Interviewer: One residue stands out on this target, Binding protein from Actinomadura: an aspartate, the only charged side chain in the patch where the binder sits. Here is the target's sequence: MQMPKLGRRTALLAAAATMTTGLFAAAGAAPAMADTVTVNYDCVGYPSDIAVTIDAPATAGVGDTATFEVSSVVTTGAPQDLPAGEVVTDMAIVVGGAQSGTITASGLTNEATPAGQPVNMVGGEAQITFTSAGSVTFTPSTTTQVDNGAQCTVVGEAPVGATTVVS
And here is the starting binder, a small helical protein: MSEDERALRRFLEVYESMSPEEQKEFVRRGLEVYEQGKKHGLSDSWIAGMIMGMAGLHDNPPLEELVELLRRLQ

Here is the predicted structure of the unmutated complex.
Amino acid sequence: MQMPKLGRRTALLAAAATMTTGLFAAAGAAPAMADTVTVNYDCVGYPSDIAVTIDAPATAGVGDTATFEVSSVVTTGAPQDLPAGEVVTDMAIVVGGAQSGTITASGLTNEATPAGQPVNMVGGEAQITFTSAGSVTFTPSTTTQVDNGAQCTVVGEAPVGATTVVS
Amino acid sequence: MSEDERALRRFLEVYESMSPEEQKEFVRRGLEVYEQGKKHGLSDSWIAGMIMGMAGLHDNPPLEELVELLRRLQ
Repeated sequence: MQMPKLGRRTALLAAAATMTTGLFAAAGAAPAMADTVTVNYDCVGYPSDIAVTIDAPATAGVGDTATFEVSSVVTTGAPQDLPAGEVVTDMAIVVGGAQSGTITASGLTNEATPAGQPVNMVGGEAQITFTSAGSVTFTPSTTTQVDNGAQCTVVGEAPVGATTVVS
Repeated sequence: MSEDERALRRFLEVYESMSPEEQKEFVRRGLEVYEQGKKHGLSDSWIAGMIMGMAGLHDNPPLEELVELLRRLQ
């Protein structure tokens, strides 16, 4: 598209190409619509409110594979000072709507956090291949600490955290 | 009074502010956190911090003193 002349083709702006490439690499998906939902969890008997963000793509095509980030904030606060990376968790995500199943966001890990402060859990990654047209929903479910198997389970029902419209 | 004694006092004050039904559930859940935390190999300071966090507190008294307090409140 860019055609021709000097200021575009050559002096062209790697930044613009990078952004365009990013959208293109999403395989026809629009930029993700991240919603944050608060989920009430029971973590080995400890009540914990966790704000979950699922950066699933807003749109996709049937046959597309998307890889997307999942992050969370444990709002009830760290039980002690946490060095970065002390805890690694996986989060089950229930897939609903036009497609069903459970996928795993793997590798959510904490940033350095003083005792009592909210814990940012970052770097979780999930993947799905879309198989059917329609709305596909992603709902946070059980988390598991990788090293010890300790779990947080949802109290009641979790809200839908993200929706992808597949066509 | 020691820092640990002050922490346990703050914890007890939160407990005393609750209704009888809340107090019963609070003690039950605190003891469950202790048992499950030990079962999963969490450190004493981690478990104590979790129990104190149930009261909105960020102190970290010795776990065994905190659990002894909970048992007395049963």
How does that binder meet the aspartate?

Designer: Through Arg29 on its second helix, which forms a salt bridge with the target's Asp42 and a hydrogen bond to the backbone of the target's Gly45. Nearby, the binder's Val33 lies against Gly45 and Tyr46, and its Gln36 against Val44. The third helix brings Trp46 to the target's Pro79, Gln80, Leu82 and Val87, and Met50 to Tyr46 and Pro79. Every binding outcome we discuss is computed by a model, not measured in an experiment. The structures are computed too.

Interviewer: Start with the second helix. What does tyrosine in place of Gln36 do?

Designer: It is expected to reduce affinity, so the starting design remains the parent. Gln36 rests against the target's Val44. With tyrosine there, the model no longer settles on a dependable placement, so the new contacts can't be read. One possible reason is size: tyrosine is much bulkier than glutamine.

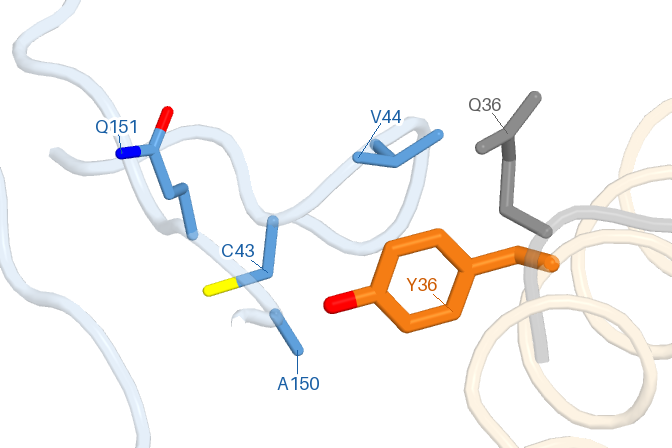
Tyrosine in place of the binder's Gln36, near the target's Val44 and Ala150, with the old side chain in gray, the new one in orange and the target's residues in blue. In every panel, a dashed line is a polar contact in that particular model; the text counts only contacts that most of the models share.

Interviewer: And arginine in place of Gln36?

Designer: That substitution is expected to enhance affinity, and the variant becomes the parent. Arg36 still lies against the target's Val44 but adds a salt bridge with Asp42. Opposite charges attract, which probably helps. There is a blemish: the binder's Glu32 now sits close to Asp42, and both are negative.

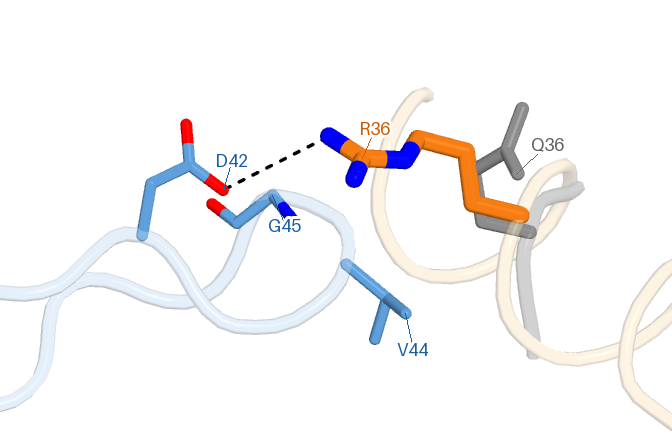
Arginine in place of the binder's Gln36, with the target's Asp42, Val44 and Gly45.

Interviewer: The next variant has four substitutions: phenylalanine in place of Glu32, tryptophan in place of Arg36, leucine in place of Ser43 and leucine in place of Met50.

Designer: Together they are expected to reduce affinity greatly, and the parent stays. In the parent, Glu32 touches the target's Gly45, Arg36 pairs with Asp42, Ser43 only grazes Gln80, and Met50 covers Val44, Tyr46 and Pro79. The variant has no reliable modelled pose to compare. Losing the positive charge opposite Asp42 may contribute, but the four effects can't be separated.

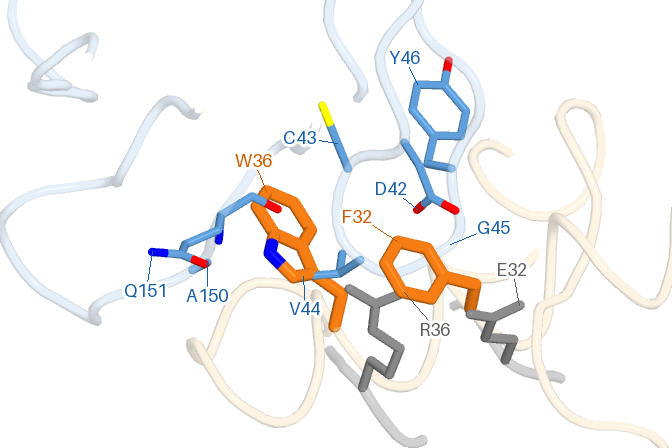
Tryptophan in place of the binder's Arg36 and phenylalanine in place of Glu32, laid onto the parent's pose near the target's Asp42, Val44 and Gly45.

Interviewer: Now isoleucine in place of Arg36, histidine in place of Leu42, tryptophan in place of Ser43 and leucine in place of His58.

Designer: This variant, too, is expected to reduce affinity by a wide margin, so the parent is unchanged. Three of these positions are in loops. Leu42 lightly meets the target's Val44, Gln145 and Asn148, Ser43 skims Gln80, and His58 lies against Gly116. The model can't place the variant with confidence. Isoleucine can't replace the charge of Arg36, which may be part of the story, though no single substitution can be blamed.

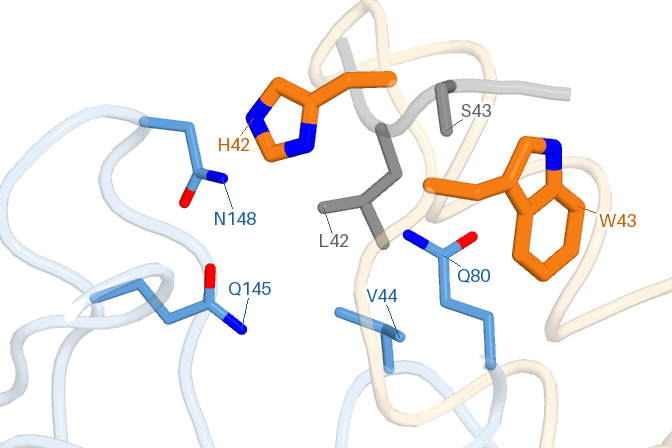
Histidine in place of the binder's Leu42 and tryptophan in place of Ser43, laid onto the parent's pose near the target's Val44, Gln80, Gln145 and Asn148.

Interviewer: What about leucine in place of Arg29, alanine in place of Arg36 and alanine in place of Met54?

Designer: The combination is expected to reduce affinity severely, and the parent holds. There, Arg29 hydrogen-bonds to the backbone of the target's Gly45 and lies along Pro47, Arg36 carries the salt bridge to Asp42, and Met54 covers Tyr46. The variant's pose is too uncertain to show what replaces them. Both arginines become uncharged, a plausible handicap beside an aspartate, but the shortened Met54 is also in the mix.

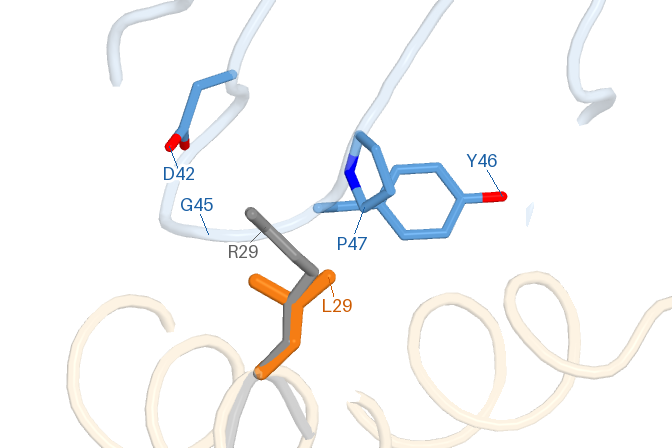
Leucine in place of the binder's Arg29, laid onto the parent's pose near the target's Asp42, Gly45 and Pro47.

Interviewer: Next, phenylalanine in place of Arg29, serine in place of His40 and valine in place of Met50.

Designer: Affinity is expected to be reduced, plainly but less drastically, and the parent stays. This time the contacts are readable. Phe29 just brushes the target's Gly45, without the hydrogen bond or the contact with Pro47. Ser40 still reaches Ala150, as His40 does. Val50 keeps Tyr46 and Pro79 but loses Val44. Glu32 also moves out of Asp42's reach, which removes a repulsion yet doesn't rescue the variant. Phenylalanine's side chain can't form Arg29's hydrogen bond, a likely cost, though the three changes arrive together.

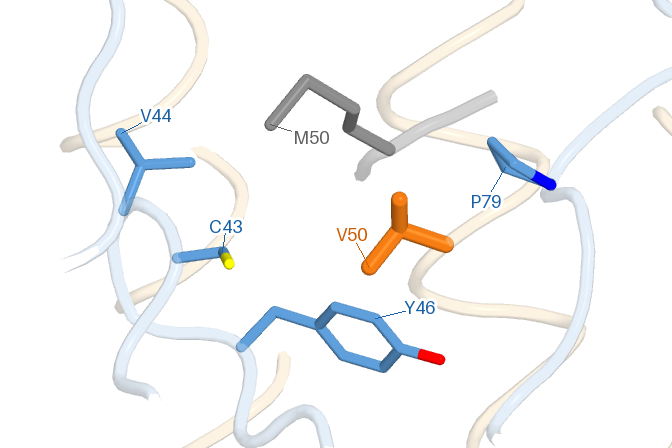
Valine in place of the binder's Met50, near the target's Val44, Tyr46 and Pro79.

Interviewer: Methionine in place of Arg36, on its own?

Designer: It is expected to reduce affinity greatly, so arginine stays in the parent. Met36 still lies against the target's Val44, but the salt bridge with Asp42 is gone. Neighbors shift as well: Glu32 loses its contact with Gly45, and Met50 loses Val44. As this is a single substitution, the loss belongs to position 36. The likeliest reason is that methionine has no charge to offer Asp42.

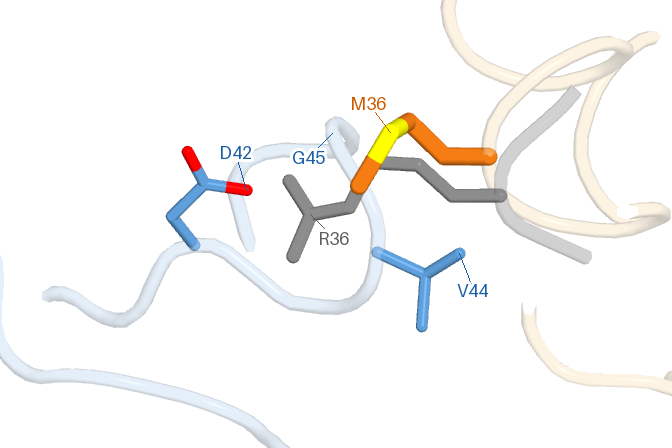
Methionine in place of the binder's Arg36, with the target's Asp42, Val44 and Gly45.

Interviewer: Then phenylalanine in place of Arg36, phenylalanine in place of Leu42, tryptophan in place of Met50 and serine in place of Gly53.

Designer: A large reduction in affinity is expected, and the parent carries on. It has Arg36 paired with the target's Asp42, Leu42 at the edge of Val44, Met50 on Val44, Tyr46 and Pro79, and Gly53 just within reach of Tyr46. No trustworthy pose emerges for the variant. The lost charge at position 36 may again matter, but this result says nothing definite about the other three.

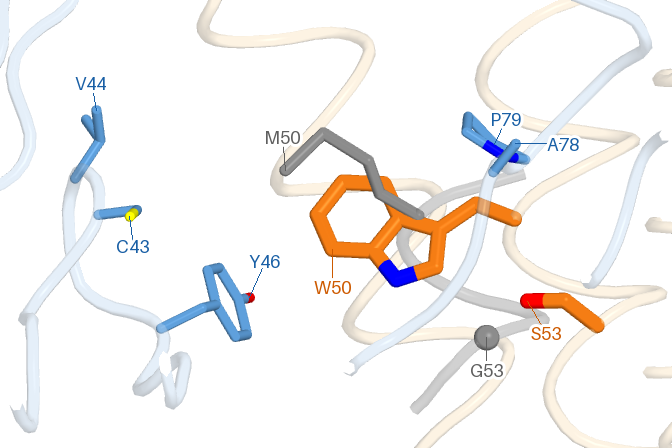
Tryptophan in place of the binder's Met50 and serine in place of Gly53, near the target's Val44, Tyr46 and Pro79.

Interviewer: On the third helix, what happens with glutamine in place of Ser45?

Designer: Affinity is expected to stay about the same, and the parent keeps its serine. Ser45 hydrogen-bonds to the target's Gln80, whereas Gln45 lies against that residue with no hydrogen bond predicted. Perhaps the longer side chain's added contact offsets the lost bond.

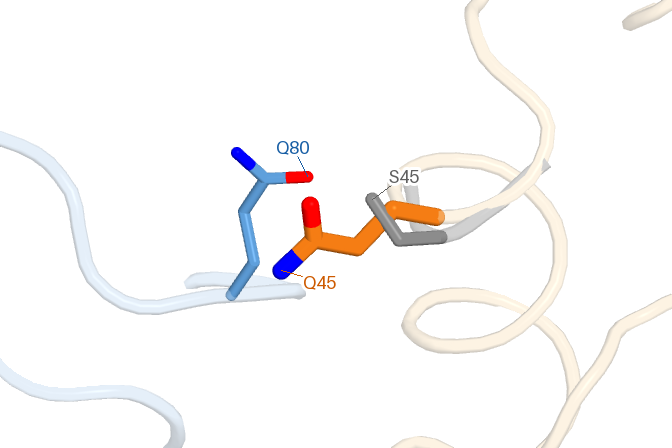
Glutamine in place of the binder's Ser45, beside the target's Gln80.

Interviewer: And methionine in place of Trp46, one position along?

Designer: This one is expected to enhance affinity, and it becomes the parent. The contacts don't explain why. Trp46 spans the target's Pro79, Gln80, Leu82 and Val87, and its backbone hydrogen-bonds to Gln80. Met46 keeps only Pro79 and Gln80, the backbone bond disappears, and Met50 loses its touch on Val44. The modelled interface gets smaller here while the prediction improves.

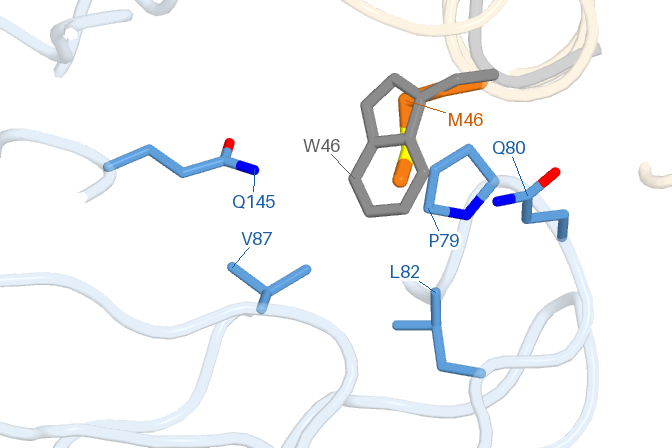
Methionine in place of the binder's Trp46, near the target's Pro79, Gln80, Leu82 and Val87.

Interviewer: Now histidine in place of Arg29, phenylalanine in place of Gly49 and methionine in place of Gly53.

Designer: The three together are expected to reduce affinity greatly, and the parent stays. Arg29 holds the backbone of the target's Gly45, while the two glycines pass close to Pro79 and Tyr46 respectively. The variant's placement is unresolved. Big side chains where glycine has none could crowd the target, but the change at Arg29 may be just as responsible.

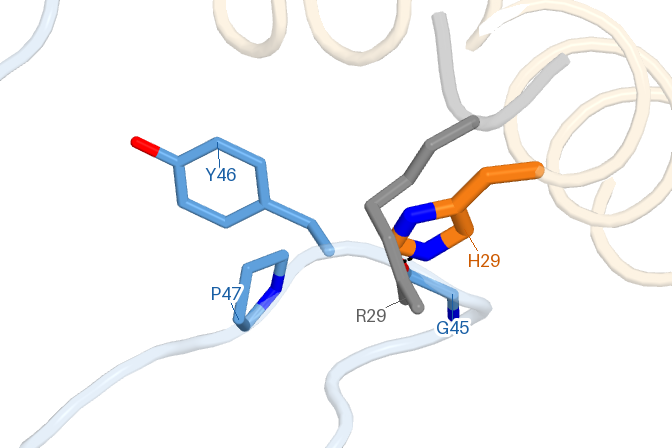
Histidine in place of the binder's Arg29, near the target's Gly45, Tyr46 and Pro47.

Interviewer: Lysine in place of Arg29?

Designer: No real change in affinity is expected, so the parent keeps arginine. Lys29 retains the hydrogen bond to the backbone of the target's Gly45 but gives up the contacts along Gly45 and Pro47. Elsewhere, Met46 gains a hydrogen bond from its backbone to Gln80. Lysine is also positively charged, which probably makes it a fair stand-in.

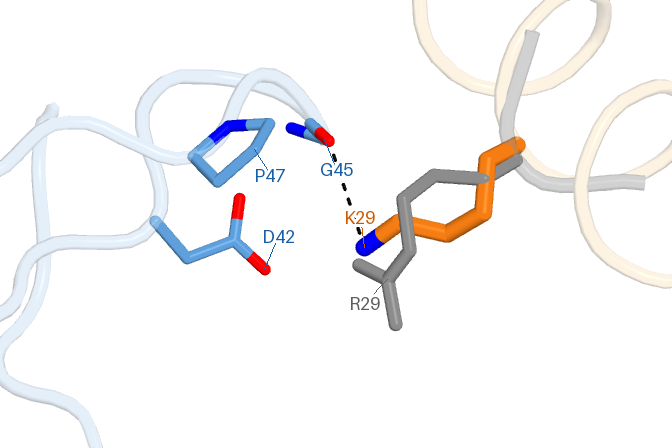
Lysine in place of the binder's Arg29, with the target's Asp42, Gly45 and Pro47.

Interviewer: Next come phenylalanine in place of Leu8, phenylalanine in place of Leu42 and tyrosine in place of His58.

Designer: The set is expected to enhance affinity, and this variant is the new parent. Phe42 now rests firmly against the target's Val44 and Ala150, where Leu42 only skims them. Tyr58 covers Ala115 as well as the Gly116 that His58 already meets. Position 8, on the first helix, has no steady contact with the target before or after. Larger aromatic surfaces on the two loops plausibly help, but the gain can't be assigned to any one change.

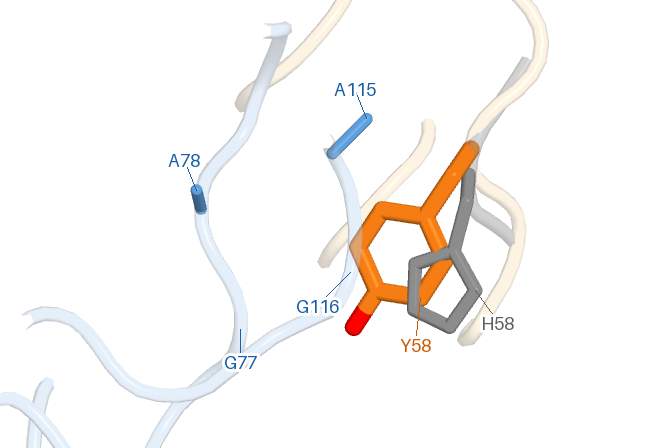
Tyrosine in place of the binder's His58, near the target's Ala115 and Gly116.

Interviewer: From there, isoleucine in place of Val33, histidine in place of Phe42 and threonine in place of Ser43?

Designer: Affinity is expected to fall sharply, and the parent is kept. In it, Val33 lies against the target's Gly45 and Tyr46, Phe42 against Val44 and Ala150, and Ser43 at the fringe of Gln80. The model finds no firm position for the variant. Histidine is more polar than phenylalanine, which may suit Val44 and Ala150 less well, but the three changes remain entangled.

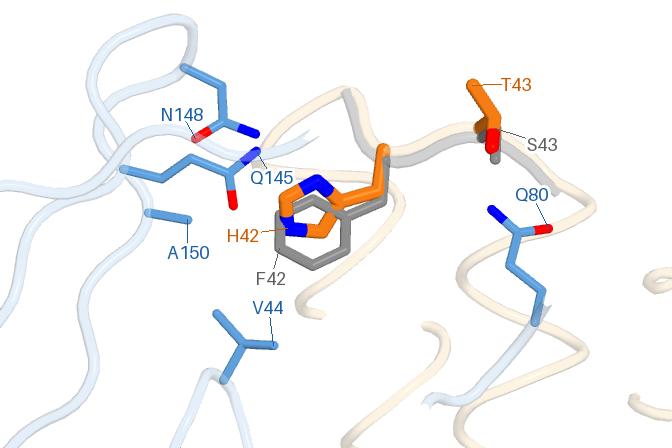
Histidine in place of the binder's Phe42 and threonine in place of Ser43, laid onto the parent's pose near the target's Val44, Gln80 and Ala150.

Interviewer: Lysine in place of Val33, by itself?

Designer: It is expected to reduce affinity greatly, so valine stays. Val33 is a small, greasy side chain against the target's Gly45 and Tyr46. The lysine variant has no well-defined pose, but with one substitution the penalty clearly lies at this position. A long, charged side chain is probably a poor replacement in that apolar contact.

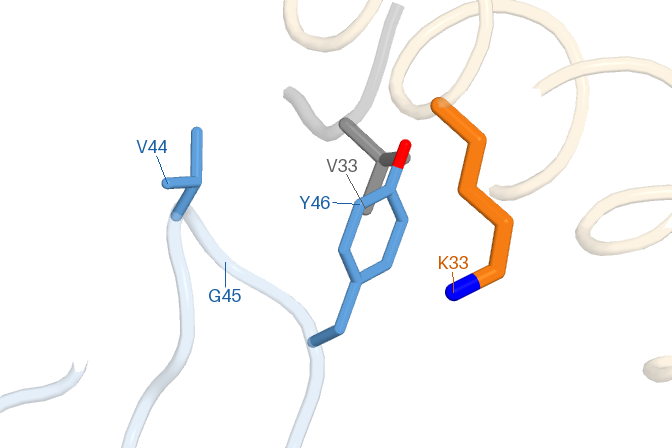
Lysine in place of the binder's Val33, near the target's Val44, Gly45 and Tyr46.

Interviewer: What of phenylalanine in place of Arg36, isoleucine in place of Met46, isoleucine in place of Met50 and asparagine in place of Tyr58?

Designer: Another large reduction in affinity is expected, with the parent unchanged. Its Arg36 pairs with the target's Asp42, Met46 sits on Pro79 and Gln80, Met50 on Tyr46 and Pro79, and Tyr58 on Ala115 and Gly116. The variant can't be placed reliably. Giving up the charge facing Asp42 is a reasonable suspect, not a proven one.

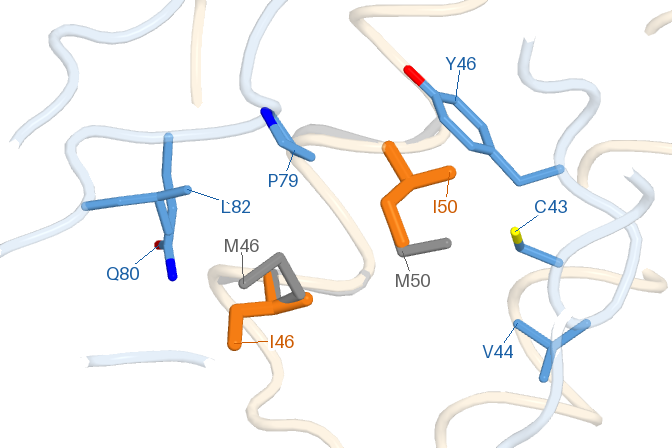
Isoleucine in place of the binder's Met50 and Met46, laid onto the parent's pose near the target's Tyr46, Pro79 and Gln80.

Interviewer: Consider alanine in place of Phe11, tyrosine in place of Phe26, alanine in place of Arg28 and glutamate in place of Lys39.

Designer: Together they are expected to enhance affinity, and the variant becomes the parent. None of the four positions, one on the first helix and three on the second, has a steady contact with the target before or after. The contacts therefore leave the gain unexplained, and it can't be divided among the substitutions.

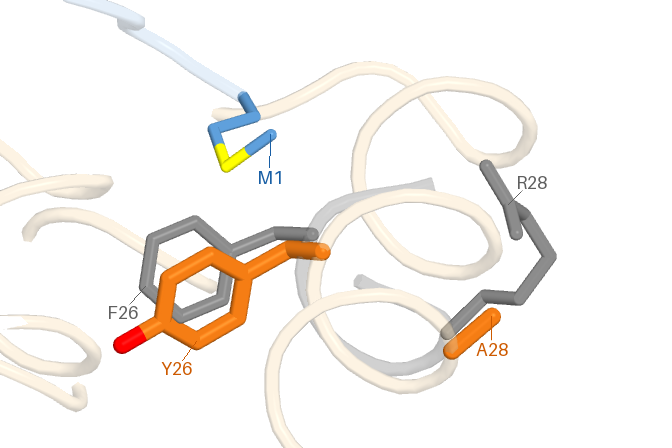
Tyrosine in place of the binder's Phe26 and alanine in place of Arg28, with the target's Met1.

Interviewer: And methionine in place of Arg36, threonine in place of Phe42, valine in place of Met50 and serine in place of Asn60?

Designer: These are expected to reduce affinity greatly, and the parent stands. There, Arg36 lies against the target's Val44, Phe42 against Val44 and Ala150, Met50 against Tyr46 and Pro79, and Asn60 at the margin of Pro79 and Gln80. The variant yields no dependable pose. Threonine offers far less surface than phenylalanine, a possible factor among four.

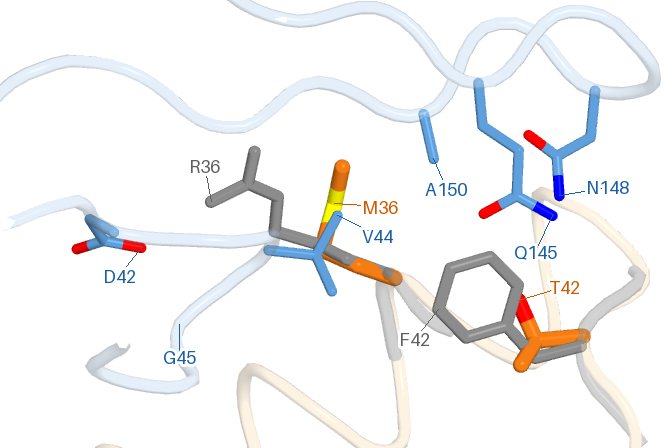
Threonine in place of the binder's Phe42 and methionine in place of Arg36, laid onto the parent's pose near the target's Asp42, Val44 and Ala150.

Interviewer: Which design is best overall?

Designer: The parent that carries the four changes away from the interface, along with the earlier gains at positions 8, 36, 42, 46 and 58. It is expected to enhance affinity greatly over the starting design. Its sequence is: MSEDERAFRRALEVYESMSPEEQKEYVARGLEVYERGKEHGFSDSMIAGMIMGMAGLYDNPPLEELVELLRRLQ

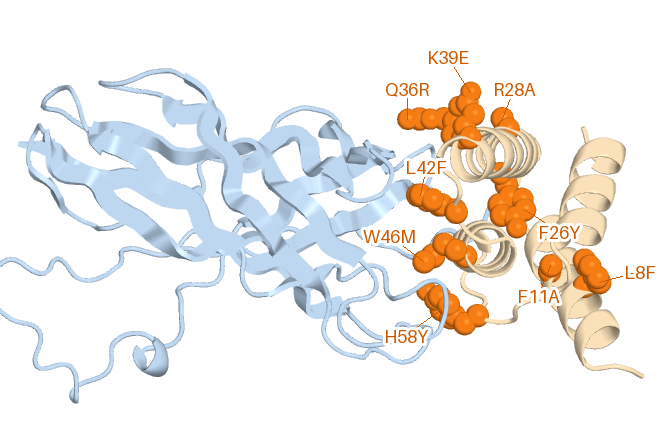
The whole final complex, with the target in pale blue, the binder in pale orange and the side chains that differ from the start as orange spheres.

Interviewer: So what does this target want from a binder?

Designer: The predictions favor positive charge facing Asp42. At position 36, arginine beats both glutamine and methionine in single substitutions. At position 29, arginine and lysine look interchangeable, while uncharged or weakly basic replacements appear only in losing groups. The salt bridge to Asp42 is drawn from Arg29 in some models and Arg36 in others, so keeping both is the safer choice.

Next to that charge, the predictions favor a compact apolar residue at position 33, against Gly45 and Tyr46, and lysine is clearly to be avoided. On the third helix, methionine is preferred to tryptophan at 46, for reasons the contacts don't show. Methionine at 50 is also worth keeping, since every replacement sits in a losing group, though never alone. Position 45 tolerates serine or glutamine beside Gln80.

Phenylalanine at 42 and tyrosine at 58 look promising against Val44, Ala150, Ala115 and Gly116, but their benefit is only seen jointly. Be wary of enlarging the glycines at 49 and 53, although that warning also rests on grouped changes. And don't ignore positions away from the target: a predicted gain can come from there too.